The target is a universal stress protein from Alphaproteobacteria, or possibly one domain of it, and the binder is a 65-residue minibinder.

Target sequence: MAGGRDRPGPLRTPRSTMNDTPSSGPSSDHIAGQVKFLVCVDGSAPSKVAVHYACRRAKTTNGRVALLHVTQPVDFRQWSGVEEMMREERRDEAETLLNEIAADVNAFAGVMPQLMLREGRIGDEILGAIDDDPSIDLLCVGSNPAEGRGKLVSFLAGHLAGRLTIPLVVIPGTLSDEKIINIT

Starting binder: SDNEPVLIFDPRRKEIYLEDEDGRVFLGNTDEITSDEIKEMISFFVENPDLAFAVPFFEELLRDR

Folding the sequences together gives this model.
């Protein structure tokens, strides 16, 4: 069985181009060396700090930022008209939030972030967003346990620790903009 | 620049680090770190304002034991 060549081998020369290298087809890395930071946002102070951190890192690494907001599903089966109205209102609020944060990102770092809106359980939707976009390289989360908001980080760590495929960065949710600049 | 680090969890290596402008400090491997070591780390972190932000991560890691 030695020498079986059922697989089309790399017998061709690896030179794929002559003139005007056509853009290589998109790869999972899309842009070599460019890091994309995912931030899950909800408008809280820790999430805003995480956004600023990701923006500073993206700026210094020539990287990109993706913002994800996750809405919880509504369930008013007896009241289907109310359910649809509630979903639309939540979607409008979420889009407003994402656009406001995107404007902050653009003003702060001069980049246009990718915006993602998902509905479901926050841990599952974070993992789904990462699975759907292999170009996402890191997940950033802010933590402020003094305000009870560290529970989000704890919840995500418990939900994500064995299922996460990219690094998690936990940022102190009380960092000032000045301190964020100094560490990035 | 203040020495307020971030916490990094690398799931492929199962490694936890603190990182600041000066570099990265290895804290442990999630498959190897013991419950007693996690408890000692939480005790140290909860008393330090610059590190208290990381306590929820370790508390959940302990809960999974």
């Amino acid at each position: 069985m030695a020498g079986g060549r059922d697989r089309p081998g790399p017998l061709r020369t690896p030179r794929s181009t002559m003139n005007d290298t056509p853009s290589s087809g998109p790869s999972s890395d899309h842009i070599a060396g460019q890091v994309k930071f995912l931030v899950c946002v909800d408008g809280s102070a820790p999430s805003k700090v995480a956004v600023h951190y990701a923006c500073r890192r993206a700026k210094t690494t020539n990287g990109r930022v993706a913002l994800l907001h996750v809405t919880q599903p509504v369930d008013f089966r007896q009241w289907s008209g109310v359910e649809e109205m509630m979903r639309e209102e939540r979607r409008d609020e979420a889009e407003t939030l994402l656009n406001e944060i995107a404007a902050d990102v653009n003003a702060f770092a001069g980049v246009m972030p990718q915006l993602m809106l998902r509905e479901g359980r926050i841990g599952d939707e974070i993992l789904g967003a990462i699975d759907d976009d292999p170009s996402i390289d890191l997940l950033c989360v802010g933590s402020n346990p003094a305000e009870g908001r560290g529970k989000l980080v704890s919840f995500l760590a418990g939900h994500l620790a064995g299922r996460l495929t990219i690094p998690l960065v936990v940022i102190p949710g009380t960092l000032s903009d000045e301190k964020i600049i100094n560490i990035t | 620049s203040d020495n307020e680090p971030v916490l990094i969890f690398d799931p492929r290596r199962k490694e936890i680090y603190l990182e600041d402008e000066d570099g990265r400090v290895f804290l442990g491997n999630t498959d190897e770190i013991t419950s007693d070591e996690i408890k000692e780390m939480i005790s140290f972190f909860v008393e330090n304002p610059d590190l208290a932000f990381a306590v929820p991560f370790f508390e959940e890691l302990l809960r999974d034991r």

The binder lays its first strand alongside a target strand, with backbone hydrogen bonds to the target's Leu168 and Val170. Its second helix rests against that strand and the region from Ser143 to Gly158. Below, Tyr53 and all residues numbered above 100 belong to the target, and the rest to the binder. All structures and outcomes here are computed, not measured, so real binding may differ. Each step makes substitutions in the parent, the best design so far.

## Step 1: Leu7 and Glu60

Problem: Leu7 packs against target Val170 and shares a backbone hydrogen bond with it, while Glu60 lies on Ser154, Ala157 and Gly158. What do Leu7→Lys and Glu60→Gln do?

Solution: The modelled interface deteriorates sharply, and the binder cannot be placed reliably. A charge beside the nonpolar Val170 is the likelier cause, though the pair is not separated.

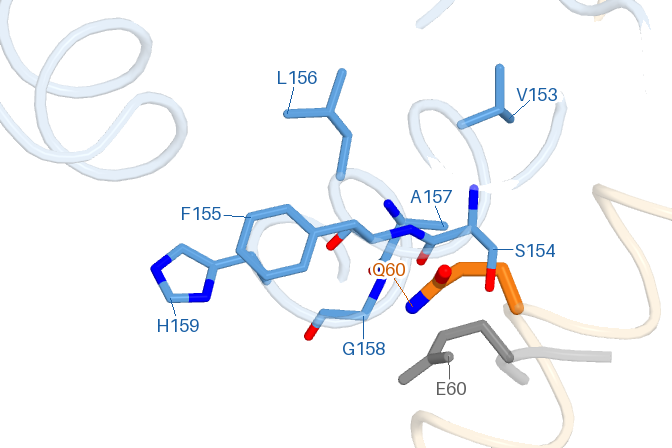
Glu60→Gln on the parent's pose near target Ser154, Ala157 and Gly158, with the old side chain gray, the new orange and the target blue. Only one of the repeated predictions is pictured each time, with dashes for its possible hydrogen bonds; only those that persist from model to model count as bonds in the text.

## Step 2: Glu4 and Ile8

Problem: Loop residue Glu4 touches target Leu175, and strand residue Ile8 touches Val169. How do Glu4→Thr and Ile8→Glu fare?

Solution: The variant ranks lower. Thr4 reaches both Pro172 and Leu175, and Glu8 still meets Val169. With contacts preserved, the cost may lie in holding a carboxylate against a hydrophobic side chain.

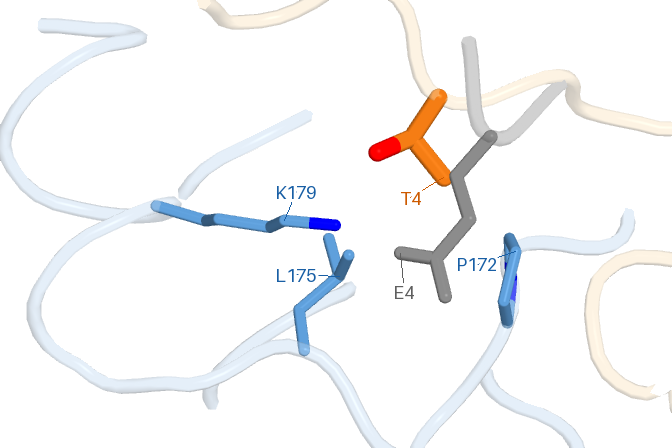
Glu4→Thr near target Pro172, Leu175 and Lys179, with the parent overlaid on the new pose.

## Step 3: Ala52 and Phe53

Problem: In the second helix, Ala52 grazes target Pro145. Phe53 covers Ser143, Val170, Ile171 and Pro172, and its backbone hydrogen-bonds to Ser143. What follows from Ala52→Glu and Phe53→Ile?

Solution: Computed binding goes far down. Glu52 only grazes Pro145, Ile53 loses Ser143, and Pro56 leaves Pro145 and Gly150 for Arg149. New hydrogen bonds to Thr174 and Asn182 do not compensate. Isoleucine probably cannot fill the space of the flat ring.

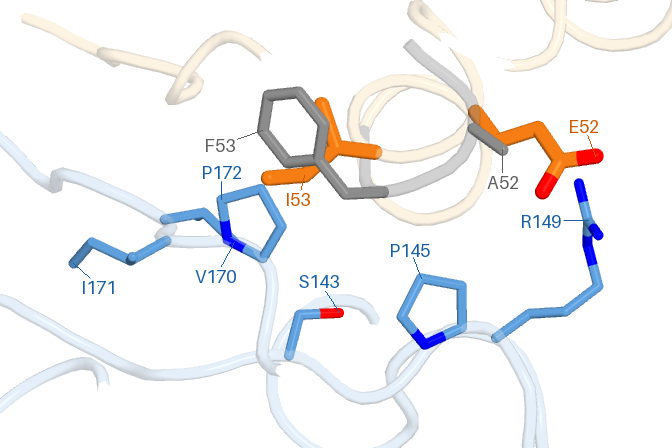
Phe53→Ile and Ala52→Glu with target Ser143, Pro145 and Val170 to Pro172.

## Step 4: Glu4 and Ile8

Problem: With Glu4 on target Leu175 and Ile8 on Val169, what happens after Glu4→Gln and Ile8→Arg?

Solution: The pair is predicted to impair binding severely. Gln4 moves to Pro172 and Arg8 to Pro167, giving up both original contacts. Together with step 2, this suggests that position 8 takes either charge poorly, although position 4 changes both times.

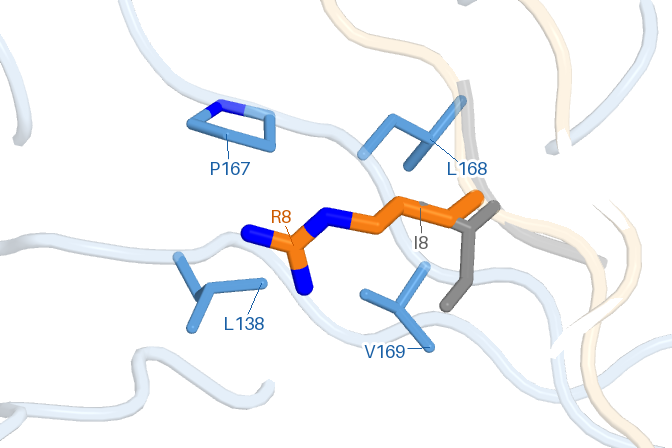
Ile8→Arg among target Leu138, Pro167, Leu168 and Val169.

## Step 5: Leu7 and Asp64

Problem: Leu7 sits against target Val170, and Asp64, late in the second helix, brushes Gly158. Leu7→Phe and Asp64→Glu each keep their chemical class, so how does the design respond?

Solution: It ranks far lower. The binder takes a different pose, in which neither new residue holds a steady contact. Hydrophobicity alone seems insufficient at position 7, where a ring may be too bulky for the strands to pair.

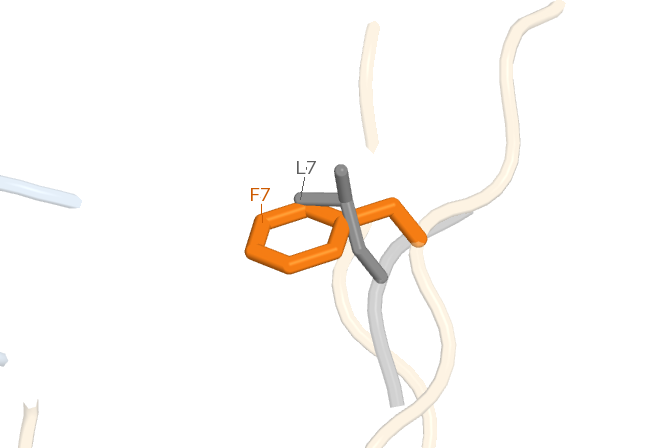
Leu7→Phe, with the parent overlaid on the new pose.

## Step 6: Ala52 and Pro56

Problem: Ala52 is at the edge of target Pro145, and Pro56 nestles against Pro145 and Gly150. What comes of Ala52→Glu and Pro56→Arg?

Solution: The modelled interface deteriorates. The pose shifts: Glu52 now meets Pro145, Arg56 keeps only Gly150, and Glu60 loses Gly158. A compact residue may seat the helix against this loop better than a long, charged one.

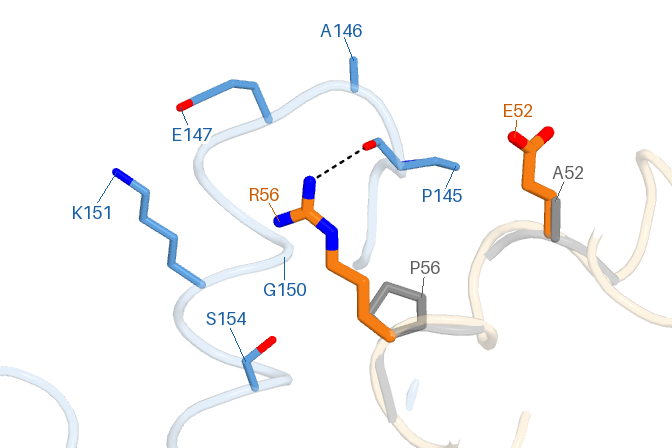
Pro56→Arg and Ala52→Glu near target Pro145, Gly150 and Ser154, with the parent overlaid on the new pose.

## Step 7: Phe53 and Arg63

Problem: Phe53 spans target Ser143 and Val170 to Pro172, whereas Arg63 has no lasting contact. What is the effect of Phe53→Leu and Arg63→Asn?

Solution: Computed binding drops steeply, and no dependable pose emerges. Since Arg63 is largely free, suspicion falls on position 53, where leucine, like isoleucine, offers less surface than the ring.

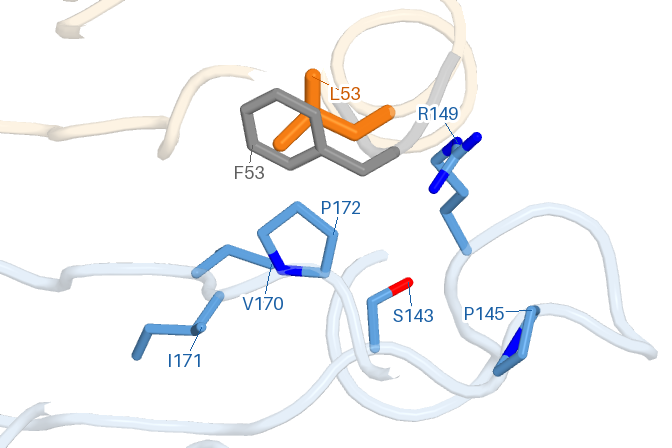
Phe53→Leu near target Ser143, Pro145 and Val170 to Pro172.

## Step 8: Leu7 and Ile8

Problem: These strand neighbors touch target Val170 and Val169, respectively. How do Leu7→Lys and Ile8→Val perform?

Solution: The design ranks much lower, with its placement uncertain. Valine is a mild replacement for isoleucine, so the lysine shared with step 1 is the probable cause.

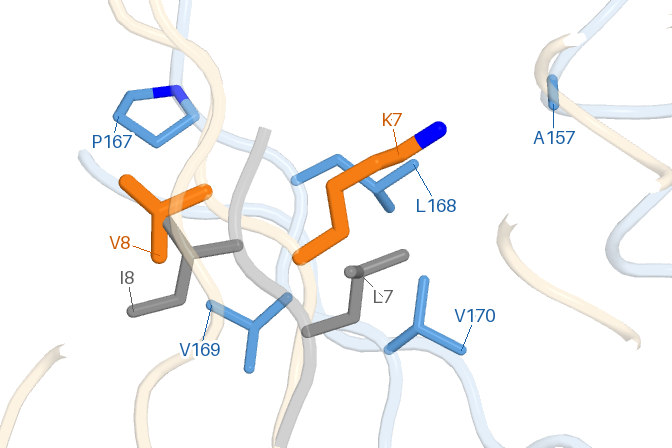
Leu7→Lys and Ile8→Val on the parent's pose, beside target Pro167 to Val170.

## Step 9: Phe9 and Glu60

Problem: Phe9 touches target Ala161 and pairs its backbone with Leu168. Glu60 lies across Ser154, Ala157 and Gly158. Where do Phe9→Tyr and Glu60→Gly lead?

Solution: The modelled interface improves, and this variant becomes the parent. In a shifted pose, Tyr9 keeps the Leu168 bond but leaves Ala161, and the Gly60 backbone hydrogen-bonds to Ser154. Phe57 gains Val153, while Asp64 meets Gly158 and bonds to the His159 backbone. Removing the glutamate may let the helix settle closer, but the tyrosine could contribute too.

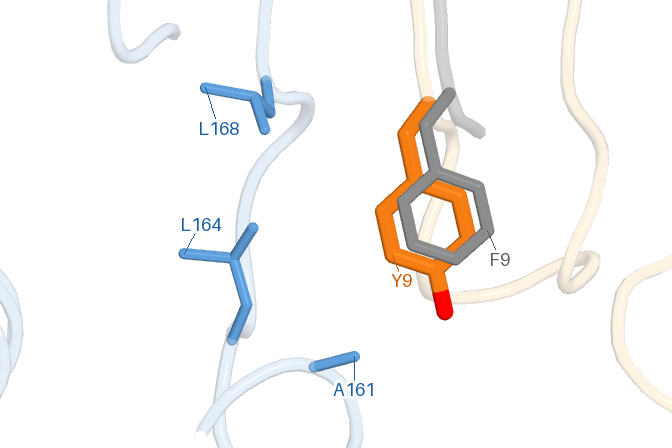
Phe9→Tyr with target Ala161, Leu164 and Leu168.

## Step 10: Arg12 and Glu21

Problem: Both lie in loops, Arg12 without a stable contact and Glu21 just reaching target Asn182. What do Arg12→Ile and Glu21→Ser change?

Solution: Computed binding is about the same, so the parent stays. Ile12 brushes Thr165, Ser21 brushes Asn182, and Asp64 loses its His159 bond. Both positions appear peripheral in this pose.

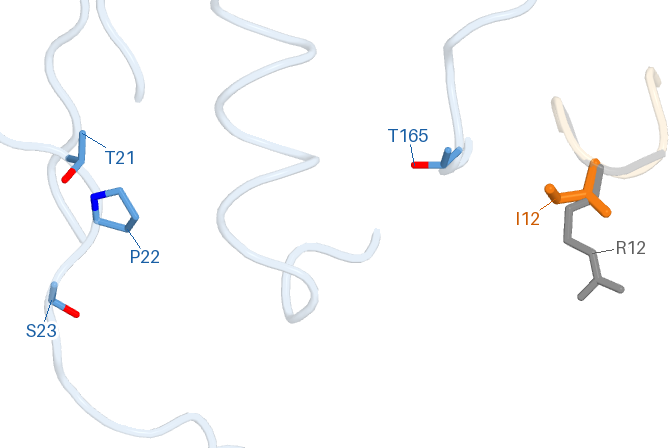
Arg12→Ile near target Thr165.

## Step 11: Glu21 and Phe57

Problem: Glu21 skims target Asn182, and Phe57 presses from the second helix onto Val153, Ala157 and Leu168. How do Glu21→Arg and Phe57→Asp turn out?

Solution: They are predicted to impair binding greatly, leaving no trustworthy pose. Aspartate probably does most of the harm, replacing a large ring with a charge in a hydrophobic patch.

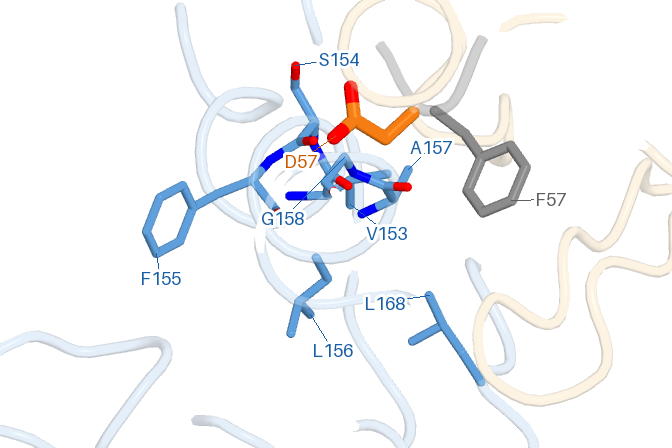
Phe57→Asp on the parent's pose, near target Val153, Ala157 and Leu168.

## Step 12: Pro5 and Asp50

Problem: Pro5, just before the first strand, lightly touches target Pro172. Asp50, in a loop, has no regular partner. What results from Pro5→Ser and Asp50→Asn?

Solution: Computed binding goes up, and both substitutions are carried forward. Ser5 skims Pro172 and Ile183, while Asn50 stays free. The pose shifts, bringing Glu21 against Asn182 and leaving Asp64 without its His159 bond. These contacts do not clearly explain the gain.

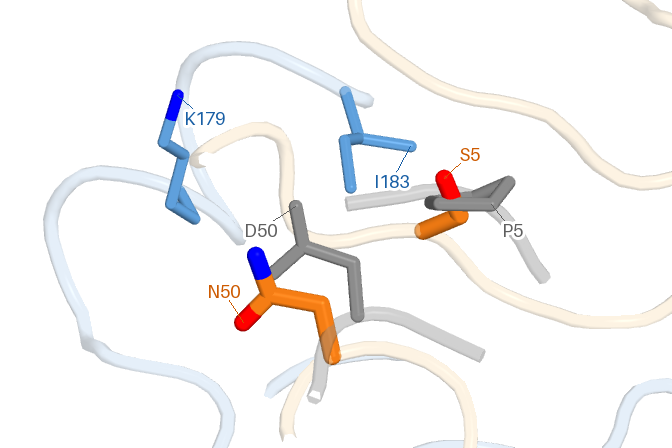
Pro5→Ser and Asp50→Asn, shown with target Lys179 and Ile183.

## Step 13: Tyr9 and Gly60

Problem: In the current parent, Tyr9 packs against target Leu160 and Leu164 and pairs with Leu168. Gly60 only brushes Ser154, Ala157 and Gly158. What about Tyr9→Val and Gly60→His?

Solution: The ranking is essentially unchanged, and the parent is kept. Val9 retains Leu160 and the backbone bond but loses Leu164. His60 packs on all three of glycine's neighbors and hydrogen-bonds to Ser154. Elsewhere, bonds form to Ser176 and Thr165, but Phe53 loses its Ser143 bond and Phe57 loses Leu168. Gains and losses may cancel, and position 60 evidently need not be tiny.

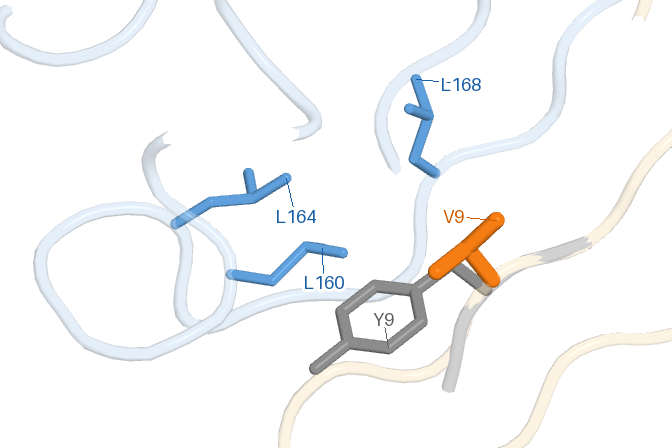
Tyr9→Val with target Leu160, Leu164 and Leu168.

## Step 14: Leu7 and Ile8

Problem: Leu7 and Ile8 still meet target Val170 and Val169. What do Leu7→Lys and Ile8→Pro bring?

Solution: The design falls far below the parent in rank and has no reliable placement. Besides the lysine's charge, proline lacks a backbone NH and may distort the strand.

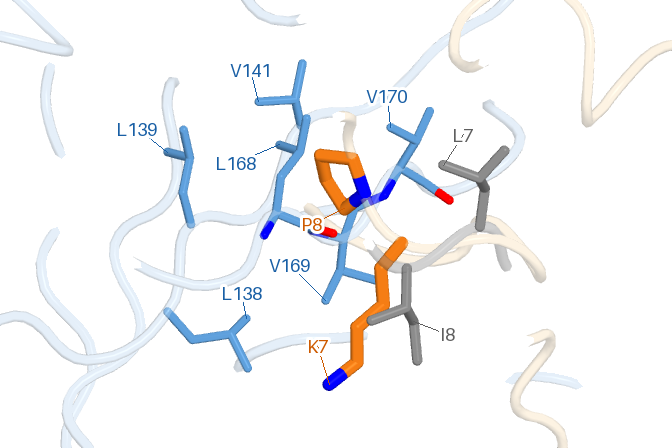
Leu7→Lys and Ile8→Pro on the parent's pose, beside target Leu168 to Val170.

## Step 15: Leu7 and Glu21

Problem: Leu7 rests on target Val170, while Glu21 now forms a salt bridge with Lys179 and touches Asn182. How does the interface respond to Leu7→Arg and Glu21→Leu?

Solution: The modelled interface deteriorates badly, and the pose is unresolved. Arginine probably suits Val170 no better than lysine does, and leucine cannot form the salt bridge.

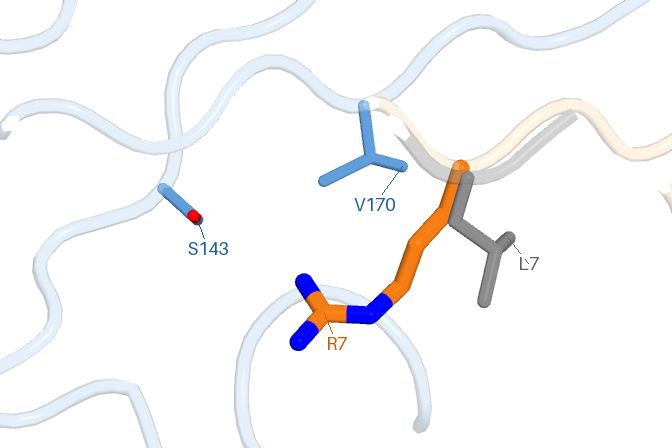
Leu7→Arg near target Ser143 and Val170.

## Step 16: Pro11 and Glu21

Problem: Pro11, just after the first strand, fits against target Thr165, Ile166 and Pro167. Glu21 engages Lys179 and Asn182. What happens with Pro11→Tyr and Glu21→Tyr?

Solution: Computed binding goes down. Tyr11 keeps Thr165 and Ile166 and bonds to the Thr165 backbone, but loses Pro167. Tyr21 only grazes Asn182, and Gly60 gains a backbone bond to Ser154. The new bonds apparently do not offset the loss of the salt bridge or of proline's rigid fit.

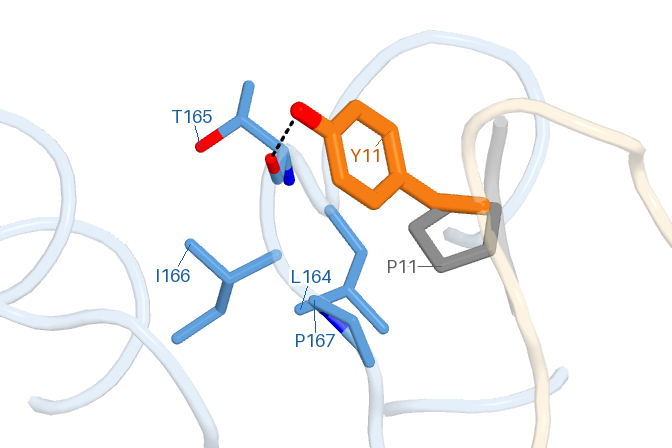
Pro11→Tyr beside target Leu164 to Pro167.

## Step 17: Val6 and Glu59

Problem: Strand residue Val6 sits among the target's Tyr53, Val169 and Ile171, and helix residue Glu59 skims Ser154. What do Val6→Phe and Glu59→Asn do?

Solution: The pair is predicted to impair binding. Phe6 keeps Val169 but trades target Tyr53 and Ile171 for Ile183, while Asn59 still skims Ser154. Pro56 gains a backbone bond to Ser154, but Ile8 loses Val169, Glu21 loses Asn182 and Arg63 loses its Ser154 bond. The ring seems too large for valine's niche.

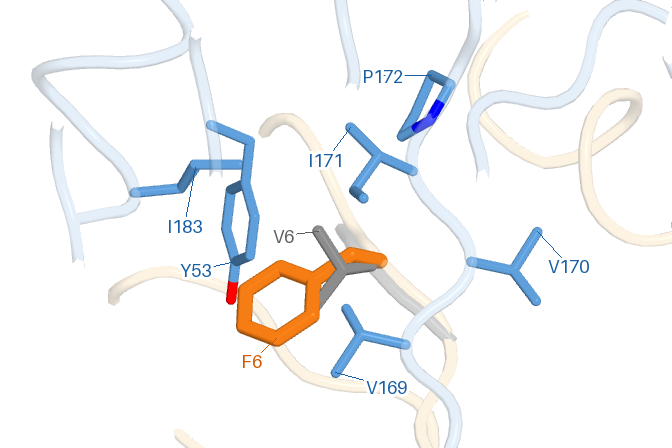
Val6→Phe among target Tyr53, Val169, Ile171 and Ile183, with the parent overlaid on the new pose.

## The resulting design

The best design comes from step 12 and carries Pro5→Ser, Phe9→Tyr, Asp50→Asn and Glu60→Gly. It ranks far higher than the start, and its interface is predicted with confidence.

Final binder: SDNESVLIYDPRRKEIYLEDEDGRVFLGNTDEITSDEIKEMISFFVENPNLAFAVPFFEGLLRDR

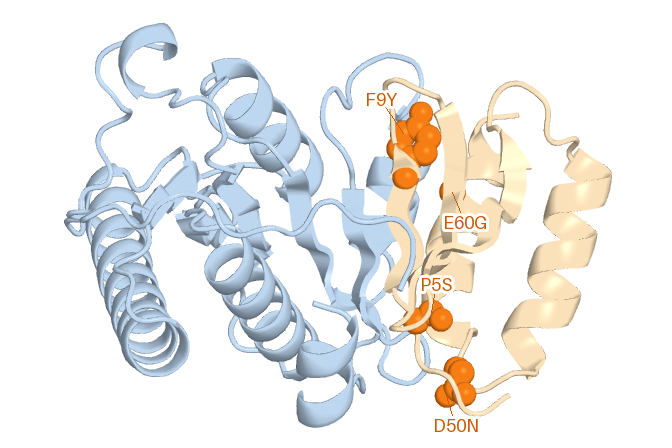
The final complex, with the target pale blue, the binder pale orange and side chains that differ from the start as orange spheres.

## What this target wants

Because substitutions come in pairs, preferences at single positions are inferences. The predictions favor a binder strand paired with the target's Leu168 to Val170, carrying a small branched Val6, Leu7 against Val170 and a hydrophobic Ile8 against Val169. Position 9 accepts an aromatic residue, or valine when accompanied by His60, and Pro11 suits the adjoining target loop.

On the helix, they favor aromatic rings at 53 and 57 over the target's hydrophobic surface, and a compact Pro56 beside Pro145 and Gly150. Glycine or histidine can face Ser154 from position 60, and at the rim Glu21 offers a charge partner for Lys179.

The predictions argue against charges at 7, 8, 56 and 57, bulky rings at 6 and 7, proline within the strand, and smaller aliphatic replacements for Phe53. Extra hydrogen bonds at the edges are not expected to make up for disturbing this core.